# Redesigning a nanobody against a BrnT family toxin

The target was a BrnT family toxin from Pseudomonadota.

Target sequence: MKITFDPHKNARNRQKQGIDLAEIEAVFYDPYAITIEDLDHDEERFVTIGQDHLGRVVIVAYHYRGNHELRVISARTAQRHERQHDEQEAHHARTR

Starting nanobody, numbered sequentially rather than by an antibody scheme: DVQLVESGGGLVQPGGSLRLSCAYSGSNFIILGVDWYRQAPGKERELVAGIRRVFSTGADSTNYADSVKGRFTISRDSAKNTVYLQMNSLKPEDTAVYYCNAEVLRGIEEYDYWGQGTQVTVSS

A model of the two together, with the target as the first chain:
């Protein structure tokens, strides 16, 4: 699966969210990630929440282009205290 | 759209038990966590218990107010789209309206949804 994004959107995402879209690939390989379809758009869009390579809980919006390309639209960290709690659990599990 | 419905409240004697349910329904959302709050007459609403998904393990994490630890247990049945609050060893001080609050991911935004509340009355 090839993961792509618009460089201009990535620049905005880094500026507003502090996340580089080139660095969230691990979210798509997180076995505990959850994906839902976002039906509020003309095109078929998806939202996945899961952990990135740093153990952050990240929310990623994307759509598919054919069978082999996943086009990332935006990404941000989950913003509630439960996200912080989840990140603490990840550190304990991984660092032991 | 997300809807939350509390049930299971009622009148119970001190030392008794009740199980509250928070059923959630709708489509195209992810439940990130559910909290139970309570509000007694003339008092501020207070957190009772919470349950949250832990993404590193796929399990749930729970937390409790000190006043209910050891007596109340929060749990989640994802197959039934319901969070429960098992309340044991009930005291008159537990009398309140109990509300569930869910943090929900819909699209890329996080929202809070509240139920309408269910009355719990502990009286001899």
């Amino acid at each position: 699966m090839k993961i792509t994004f618009d460089p201009h959107k990535n620049a905005r995402n880094r500026q507003k969210q502090g996340i580089d879209l080139a660095e969230i690939e691990a979210v798509f390989y997180d076995p505990y990630a959850i994906t839902i379809e976002d039906l509020d758009h003309d095109e078929e869009r998806f939202v996945t929440i899961g952990q990135d390579h740093l153990g952050r809980v990240v929310i990623v919006a994307y759509h598919y282009r054919g069978n082999h390309e996943l086009r990332v639209i935006s990404a941000r960290t989950a913003q509630r205290h439960e996200r912080q709690h989840d990140e603490q659990e990840a550190h304990h599990a991984r660092t032991r | 759209d997300v809807q939350l419905v509390e049930s299971g409240g009622g009148l119970v004697q001190p030392g008794g038990s009740l199980r509250l349910s928070c059923a959630y329904s709708g489509s195209n959302f992810i439940i990130l966590g559910v909290d139970w709050y309570r509000q007694a007459p003339g008092k501020e609403r207070e957190l009772v218990a919470g349950i949250r998904r832990v993404f590193s393990t796929g399990a749930d994490s729970t937390n409790y107010a000190d006043s209910v630890k050891g007596r109340f247990t929060i749990s989640r049945d994802s197959a039934k789209n319901t969070v429960y609050l098992q309340m044991n060893s009930l005291k008159p001080e537990d009398t309140a309206v109990y509300y569930c609050n869910a943090e929900v991911l819909r699209g890329i935004e996080e929202y809070d949804y509240w139920g309408q509340g269910t009355q719990v009355t502990v009286s001899s």

Every structure and every verdict on binding here came from computation, and none from experiment.

## 1. I30L and G58L

Swapping I30L in CDR1 and G58L in CDR2 made predicted binding far weaker. I30 had rested against target I34 and I36, while G58 grazed target Y32. The candidate could not be placed reliably on the target. Leucine changes the branching at 30 and removes glycine's flexibility at 58, and either could have been responsible.

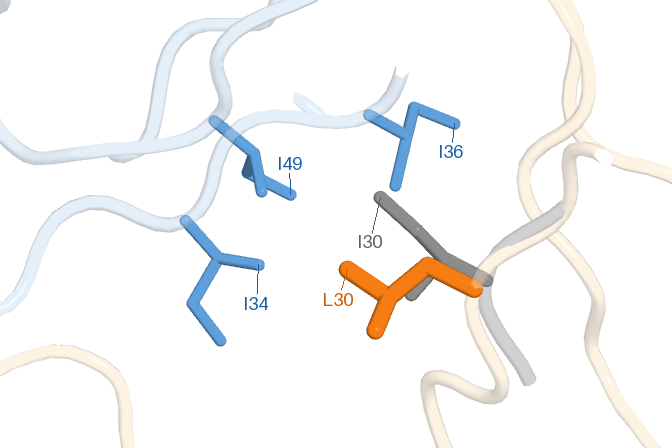
I30L beside target I34, I36 and I49, with the old side chain gray, the new one orange and target residues blue. The close-ups each come from a single predicted structure, whose polar contacts are dashed; the description keeps to bonds found in a majority of the models.

## 2. D112L

D112L, in CDR3, ranked better and became the baseline. The aspartate had formed a salt bridge with target R80, whereas the leucine found no steady partner and the pose shifted. Losing a salt bridge does not explain a gain, so the benefit may have come from the repositioning.

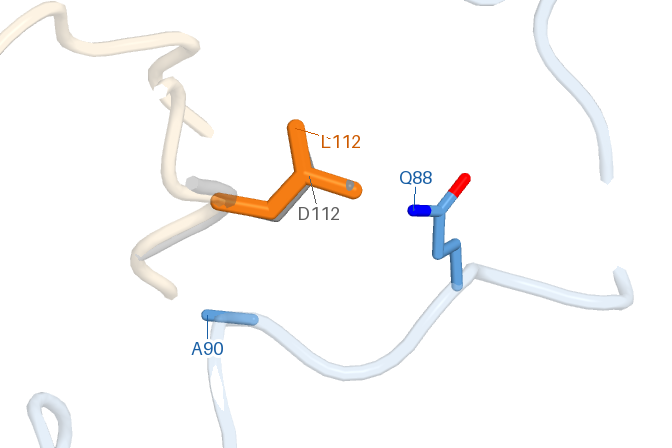
D112L near target Q88 and A90, with the old binder laid onto the new pose.

## 3. R53S and F55L

The CDR2 pair R53S and F55L came out far behind in the prediction. R53 had hydrogen-bonded to the backbone of target Y32 and leaned on target I34, and F55 had covered target I34, I49 and V57. No convincing pose remained. Shrinking both side chains probably left this hydrophobic patch poorly covered, though neither swap was tested alone.

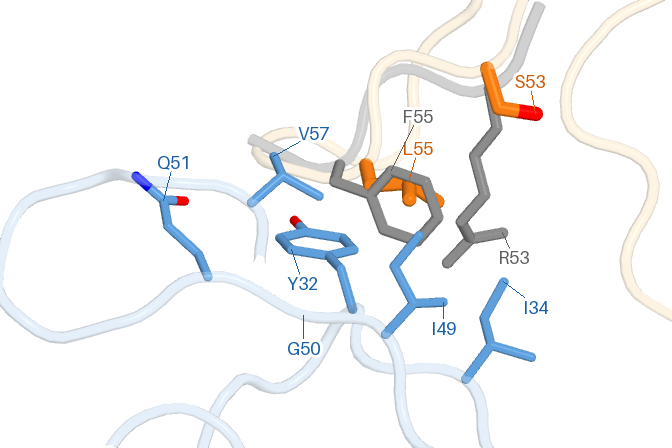
R53S and F55L with target Y32, I34, I49 and V57.

## 4. N28S and I30F

N28S and I30F, both in CDR1, outperformed the baseline in silico and were carried forward. Serine kept the asparagine's contact with target L39. Phenylalanine held on to target I34 but gave up target I36, which binder L105 picked up as the pose shifted. An aromatic ring suits such a nonpolar strand surface, but the gain could not be assigned to either swap.

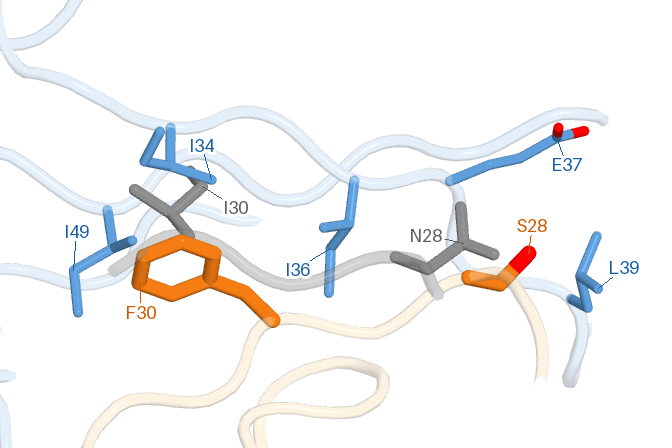
N28S and I30F with target I34, I36 and L39.

## 5. E103H and L105Y

With E103H and L105Y in CDR3, the candidate ranked far worse. E103 by then only brushed target Q79 and H81, but L105 nestled among target I36, I49 and I59. The modelled complex became unreliable. A larger, hydroxyl-bearing ring may have fitted that aliphatic cluster badly, although the histidine could also have contributed.

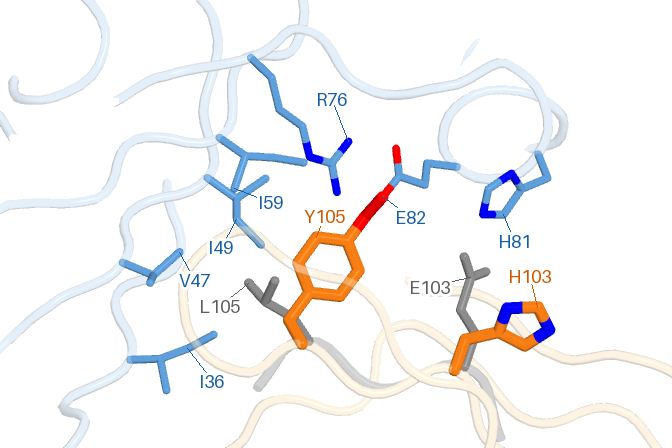
E103H and L105Y with target I36, I49, I59 and H81.

## 6. S56L

S56L in CDR2 was predicted to be deleterious. Serine had lightly touched target Y32 and Q51, and leucine packed more fully against that glutamine. However, the pose moved and brought binder R52 close to target R80. Repulsion between the arginines may have outweighed the added packing.

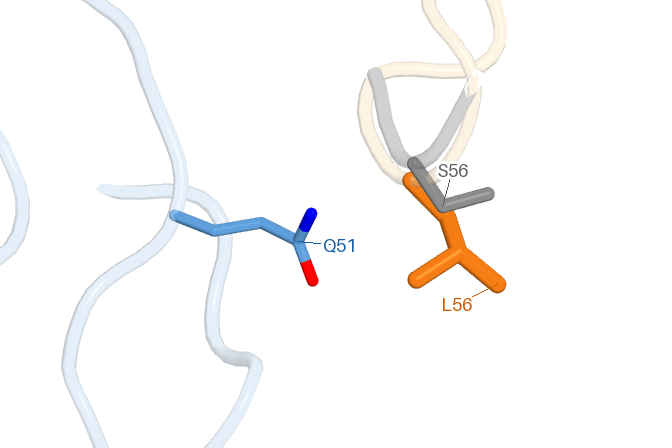
S56L beside target Q51, with the old binder laid onto the new pose.

## 7. S56Y and G107A

Combining S56Y in CDR2 with G107A in CDR3 gave much weaker predicted binding. S56 had skimmed target Y32 and Q51, and G107 had lain just against target I36, D38 and V47. No dependable pose emerged. Both swaps added bulk close to the target, so crowding was a plausible cause.

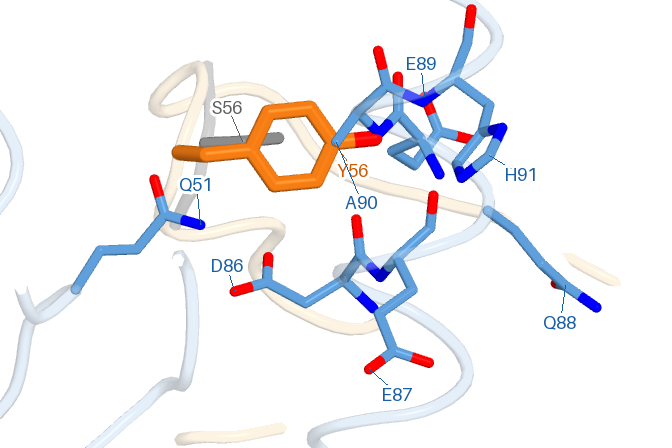
S56Y near target Q51 and D86 to H91, with the candidate laid onto the earlier pose.

## 8. R53Y and I108M

R53Y in CDR2 and I108M in CDR3 came out ahead in the prediction, setting a new baseline. Tyrosine preserved the arginine's hydrogen bond to the target Y32 backbone and its packing against target I34. Methionine kept the backbone hydrogen bond to target R76 and the contact with target A61, while also reaching target V47 and I59.

In the adjusted pose, binder L32 met target H81, and binder F55 gained target G50 and Q51. Methionine's longer, flexible chain plausibly filled the hydrophobic surface better, though the tyrosine may have shared the credit.

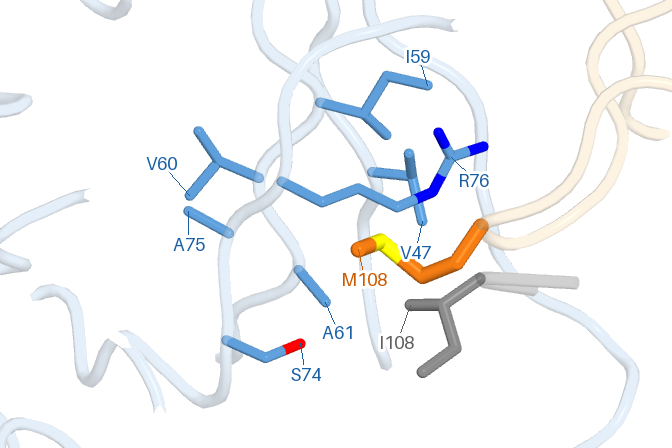
I108M with target V47, I59, A61 and R76.

## 9. Y113D

The CDR3 swap Y113D was predicted to be neutral and was not kept. Neither residue made steady contact with the target, which fitted the result. The pose shifted and binder M108 added packing against target R76, with no clear benefit.

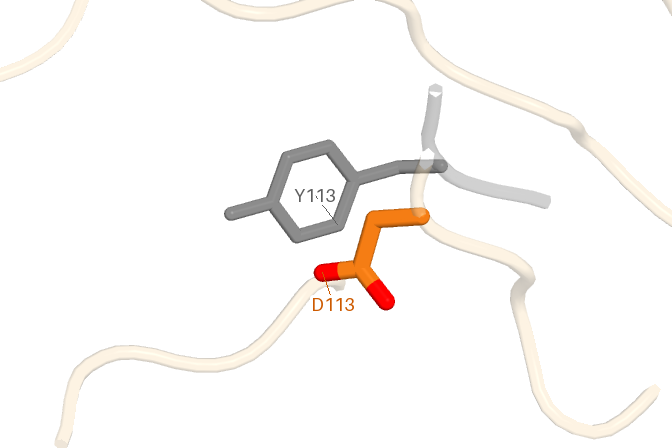
Y113D, with no target residue close enough to draw.

## 10. M108E

M108E in CDR3 underperformed by a wide margin in silico. Methionine had lain across target V47, I59 and A61, and with glutamate no credible pose was found. This lone swap put a charge against a nonpolar patch, where shedding its water would probably be costly.

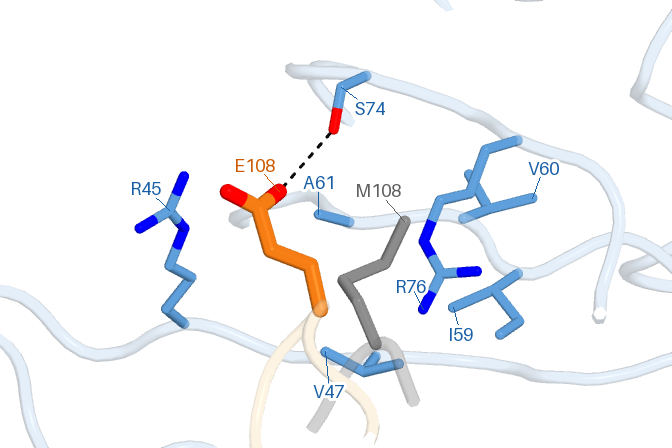
M108E with target V47, I59, A61 and R76.

## 11. S56T and G58P

The candidate carrying S56T and G58P in CDR2 ranked far worse. Threonine packed against target Q51, which serine had only grazed, but proline lost glycine's light touch on target Y32. As the pose moved, binder L32 and F55 both lost target H81, and F55 also lost target Q51. A reshaped loop could have caused these wider losses.

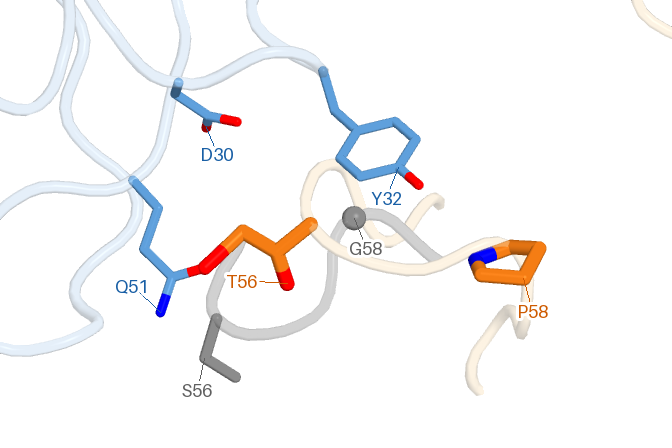
S56T and G58P near target D30, Y32 and Q51, with the old binder laid onto the new pose.

## 12. G33L and E103K

Predicted binding was far weaker with G33L in CDR1 and E103K in CDR3. G33 had no steady target partner, while E103 had rested on target H81. The candidate's placement was uncertain. Lysine may have been repelled by nearby target R80, or leucine may have crowded the nanobody's own loops.

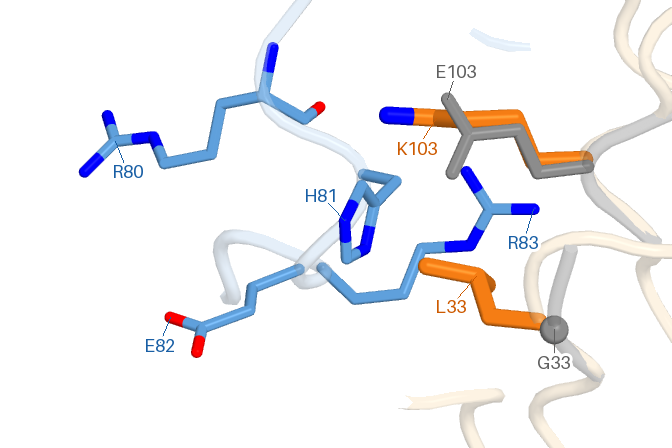
G33L and E103K near target R80, H81 and R83, with the candidate laid onto the earlier pose.

## 13. L32M and R106L

L32M in CDR1 and R106L in CDR3 ranked about level with the baseline, which stayed in place. Binder position 32 traded target H81 for target I49, and binder F55 also lost that histidine. Leucine at 106 gave up the salt bridge to target D40 and only brushed target I36. Either the bridge mattered little or the methionine compensated.

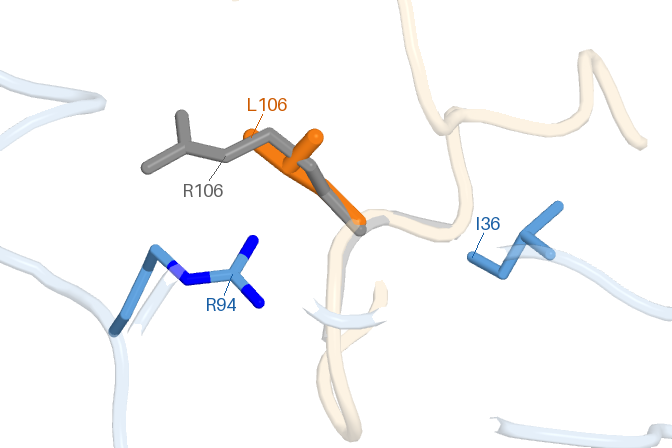
R106L near target I36 and R94, with the old binder laid onto the new pose.

## 14. G58E and N101H

G58E in CDR2 with N101H in CDR3 was predicted to be strongly deleterious. G58 had only skimmed target Y32, and N101 had no steady target contact, yet no reliable pose survived. The contacts did not explain this, and altered loop shape was only a possibility.

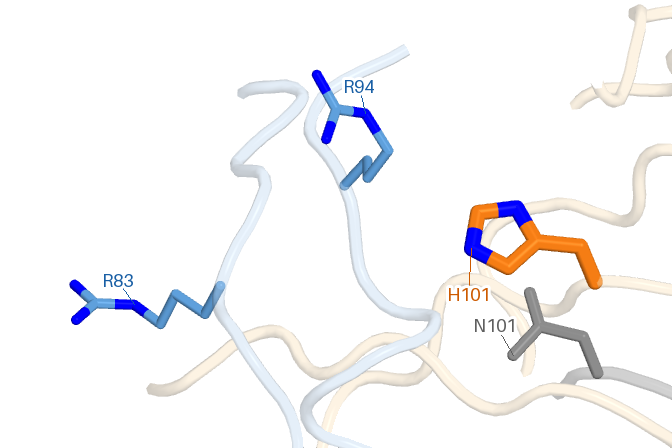
N101H with target R83 and R94.

## 15. T57Y and A102D

T57Y in CDR2 and A102D in CDR3 fell far behind in the prediction. T57 had made glancing contact with target Y32, and A102 had no lasting partner. The candidate could not be positioned with confidence. With so little contact at stake, the added bulk or charge may have disturbed the nanobody itself.

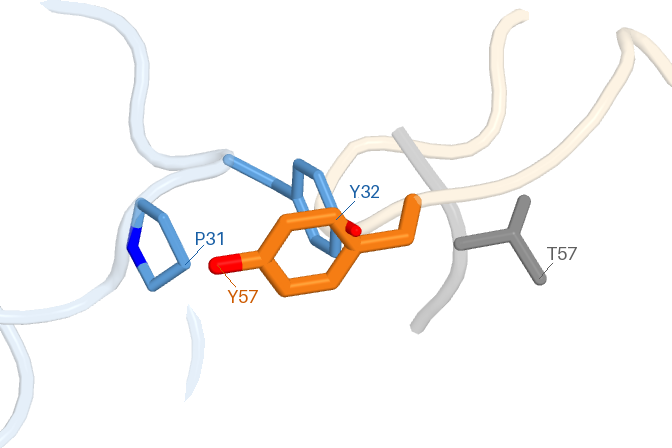
T57Y near target P31 and Y32, with the candidate laid onto the earlier pose.

## 16. A102W and E109Q

Two CDR3 swaps, A102W and E109Q, together ranked far worse. A102 had not steadily engaged the target, but E109 had formed a salt bridge with target R76, which neutral glutamine cannot do. No trustworthy pose resulted. The lost charge, a bulky tryptophan at the loop's base, or both could have been responsible.

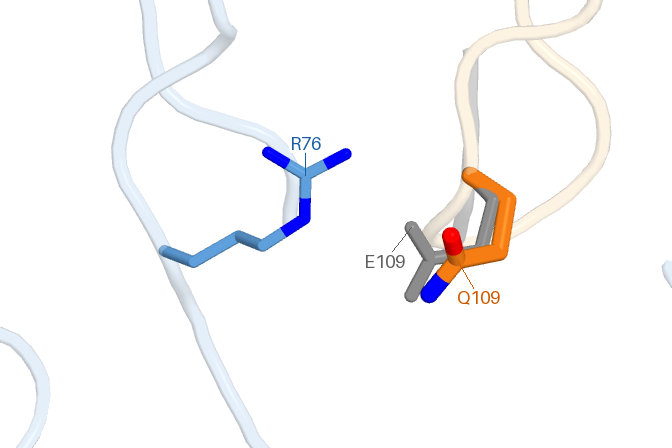
E109Q beside target R76, with the candidate laid onto the earlier pose.

## 17. S56D and G58E

Placing S56D and G58E in CDR2 made predicted binding much weaker. The light contacts these positions had with target Y32 and Q51 disappeared. In the shifted pose, binder L32 and F55 left target H81, and binder R106 lost its salt bridge to target D40. Two added acids may have distorted or displaced the loop.

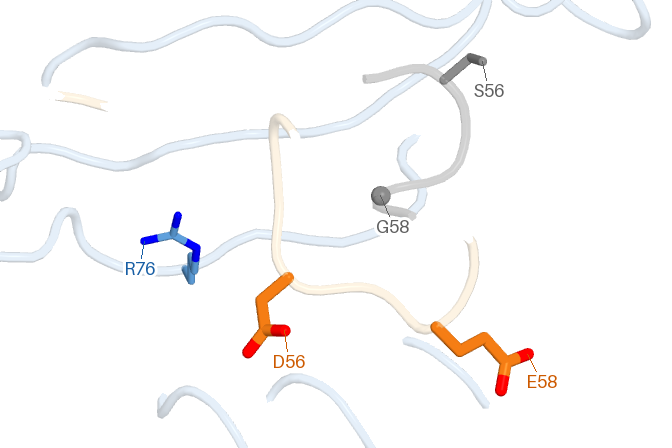
S56D and G58E with target R76, with the old binder laid onto the new pose.

## 18. S27E

S27E in CDR1 left predicted binding essentially unchanged and was not adopted. Both serine and glutamate merely grazed target L39, suggesting an edge position with room for a charge. Binder L32 and F55 lost target H81 here too, so that loss alone probably did not explain candidates 11 and 17.

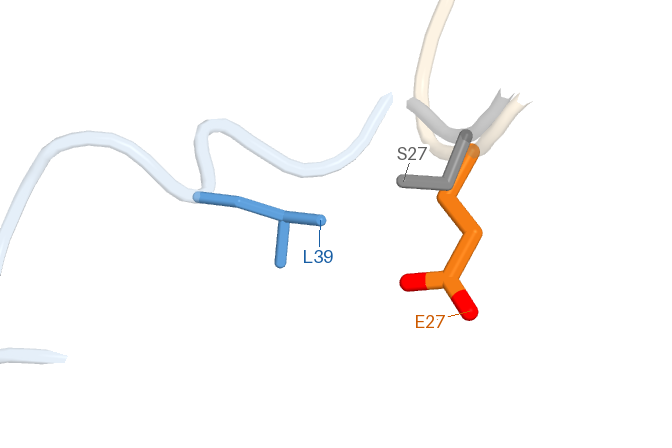
S27E beside target L39.

## 19. S56T

On its own, S56T in CDR2 was predicted to be neutral, and the baseline stood. Threonine made the same faint contacts with target Y32 and Q51 as serine, despite a shift in pose. This pointed to G58P, alone or in combination with the threonine, as the cause of candidate 11's large drop.

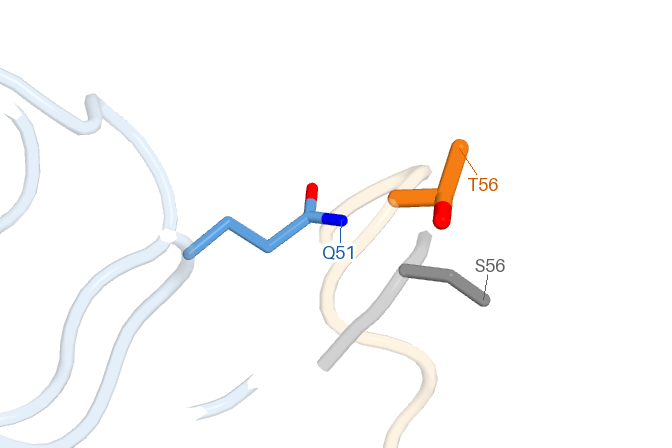
S56T beside target Q51.

## The final design and what the predictions favor

Candidate 8 was the overall best. It carried N28S, I30F, R53Y, I108M and D112L, ranked far better than the start, and had a confidently predicted interface.

Final sequence: DVQLVESGGGLVQPGGSLRLSCAYSGSSFFILGVDWYRQAPGKERELVAGIRYVFSTGADSTNYADSVKGRFTISRDSAKNTVYLQMNSLKPEDTAVYYCNAEVLRGMEEYLYWGQGTQVTVSS

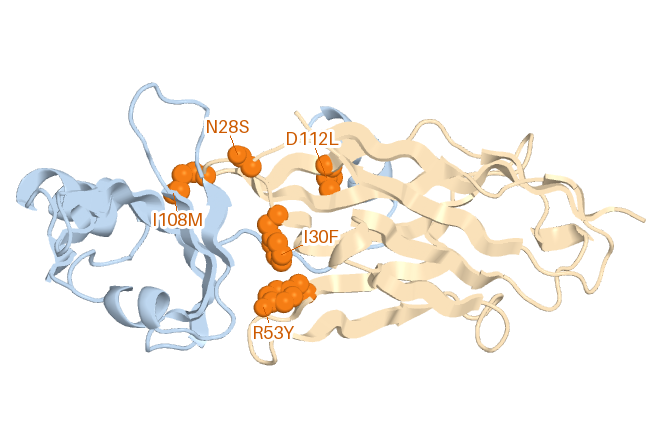
The whole final complex, with the target pale blue, the binder pale orange and side chains that differ from the start as orange spheres.

The predictions favor broad hydrophobic coverage of the target's strands. Aromatic binder residues F30 and Y53 covered target I34, and binder F55 covered target I49 and V57. Binder L105 and M108 supplied flexible nonpolar packing across target I36, V47, I49, I59 and A61. Leucine was preferred to aspartate at binder position 112, where it ended up against target A93.

Around that core, the favored design kept hydrogen bonds from binder Y53 to the target Y32 backbone and from the binder M108 backbone to target R76. Binder E109 and E110 offered acidic partners for the same arginine. The bridge from binder R106 to target D40 appeared more negotiable, and binder positions 27 and 113 tolerated acids.

The clearest things to avoid in the binder are glutamate at 108 and leucine at 56, where small, polar serine or threonine fared best. Glycine is the safest choice at 58, since every candidate replacing it ranked far worse, although each carried a second swap. Paired swaps also argue, less decisively, against shrinking 53 and 55 together, enlarging 33, 102, 105 or 107, and removing the acids at 103 or 109.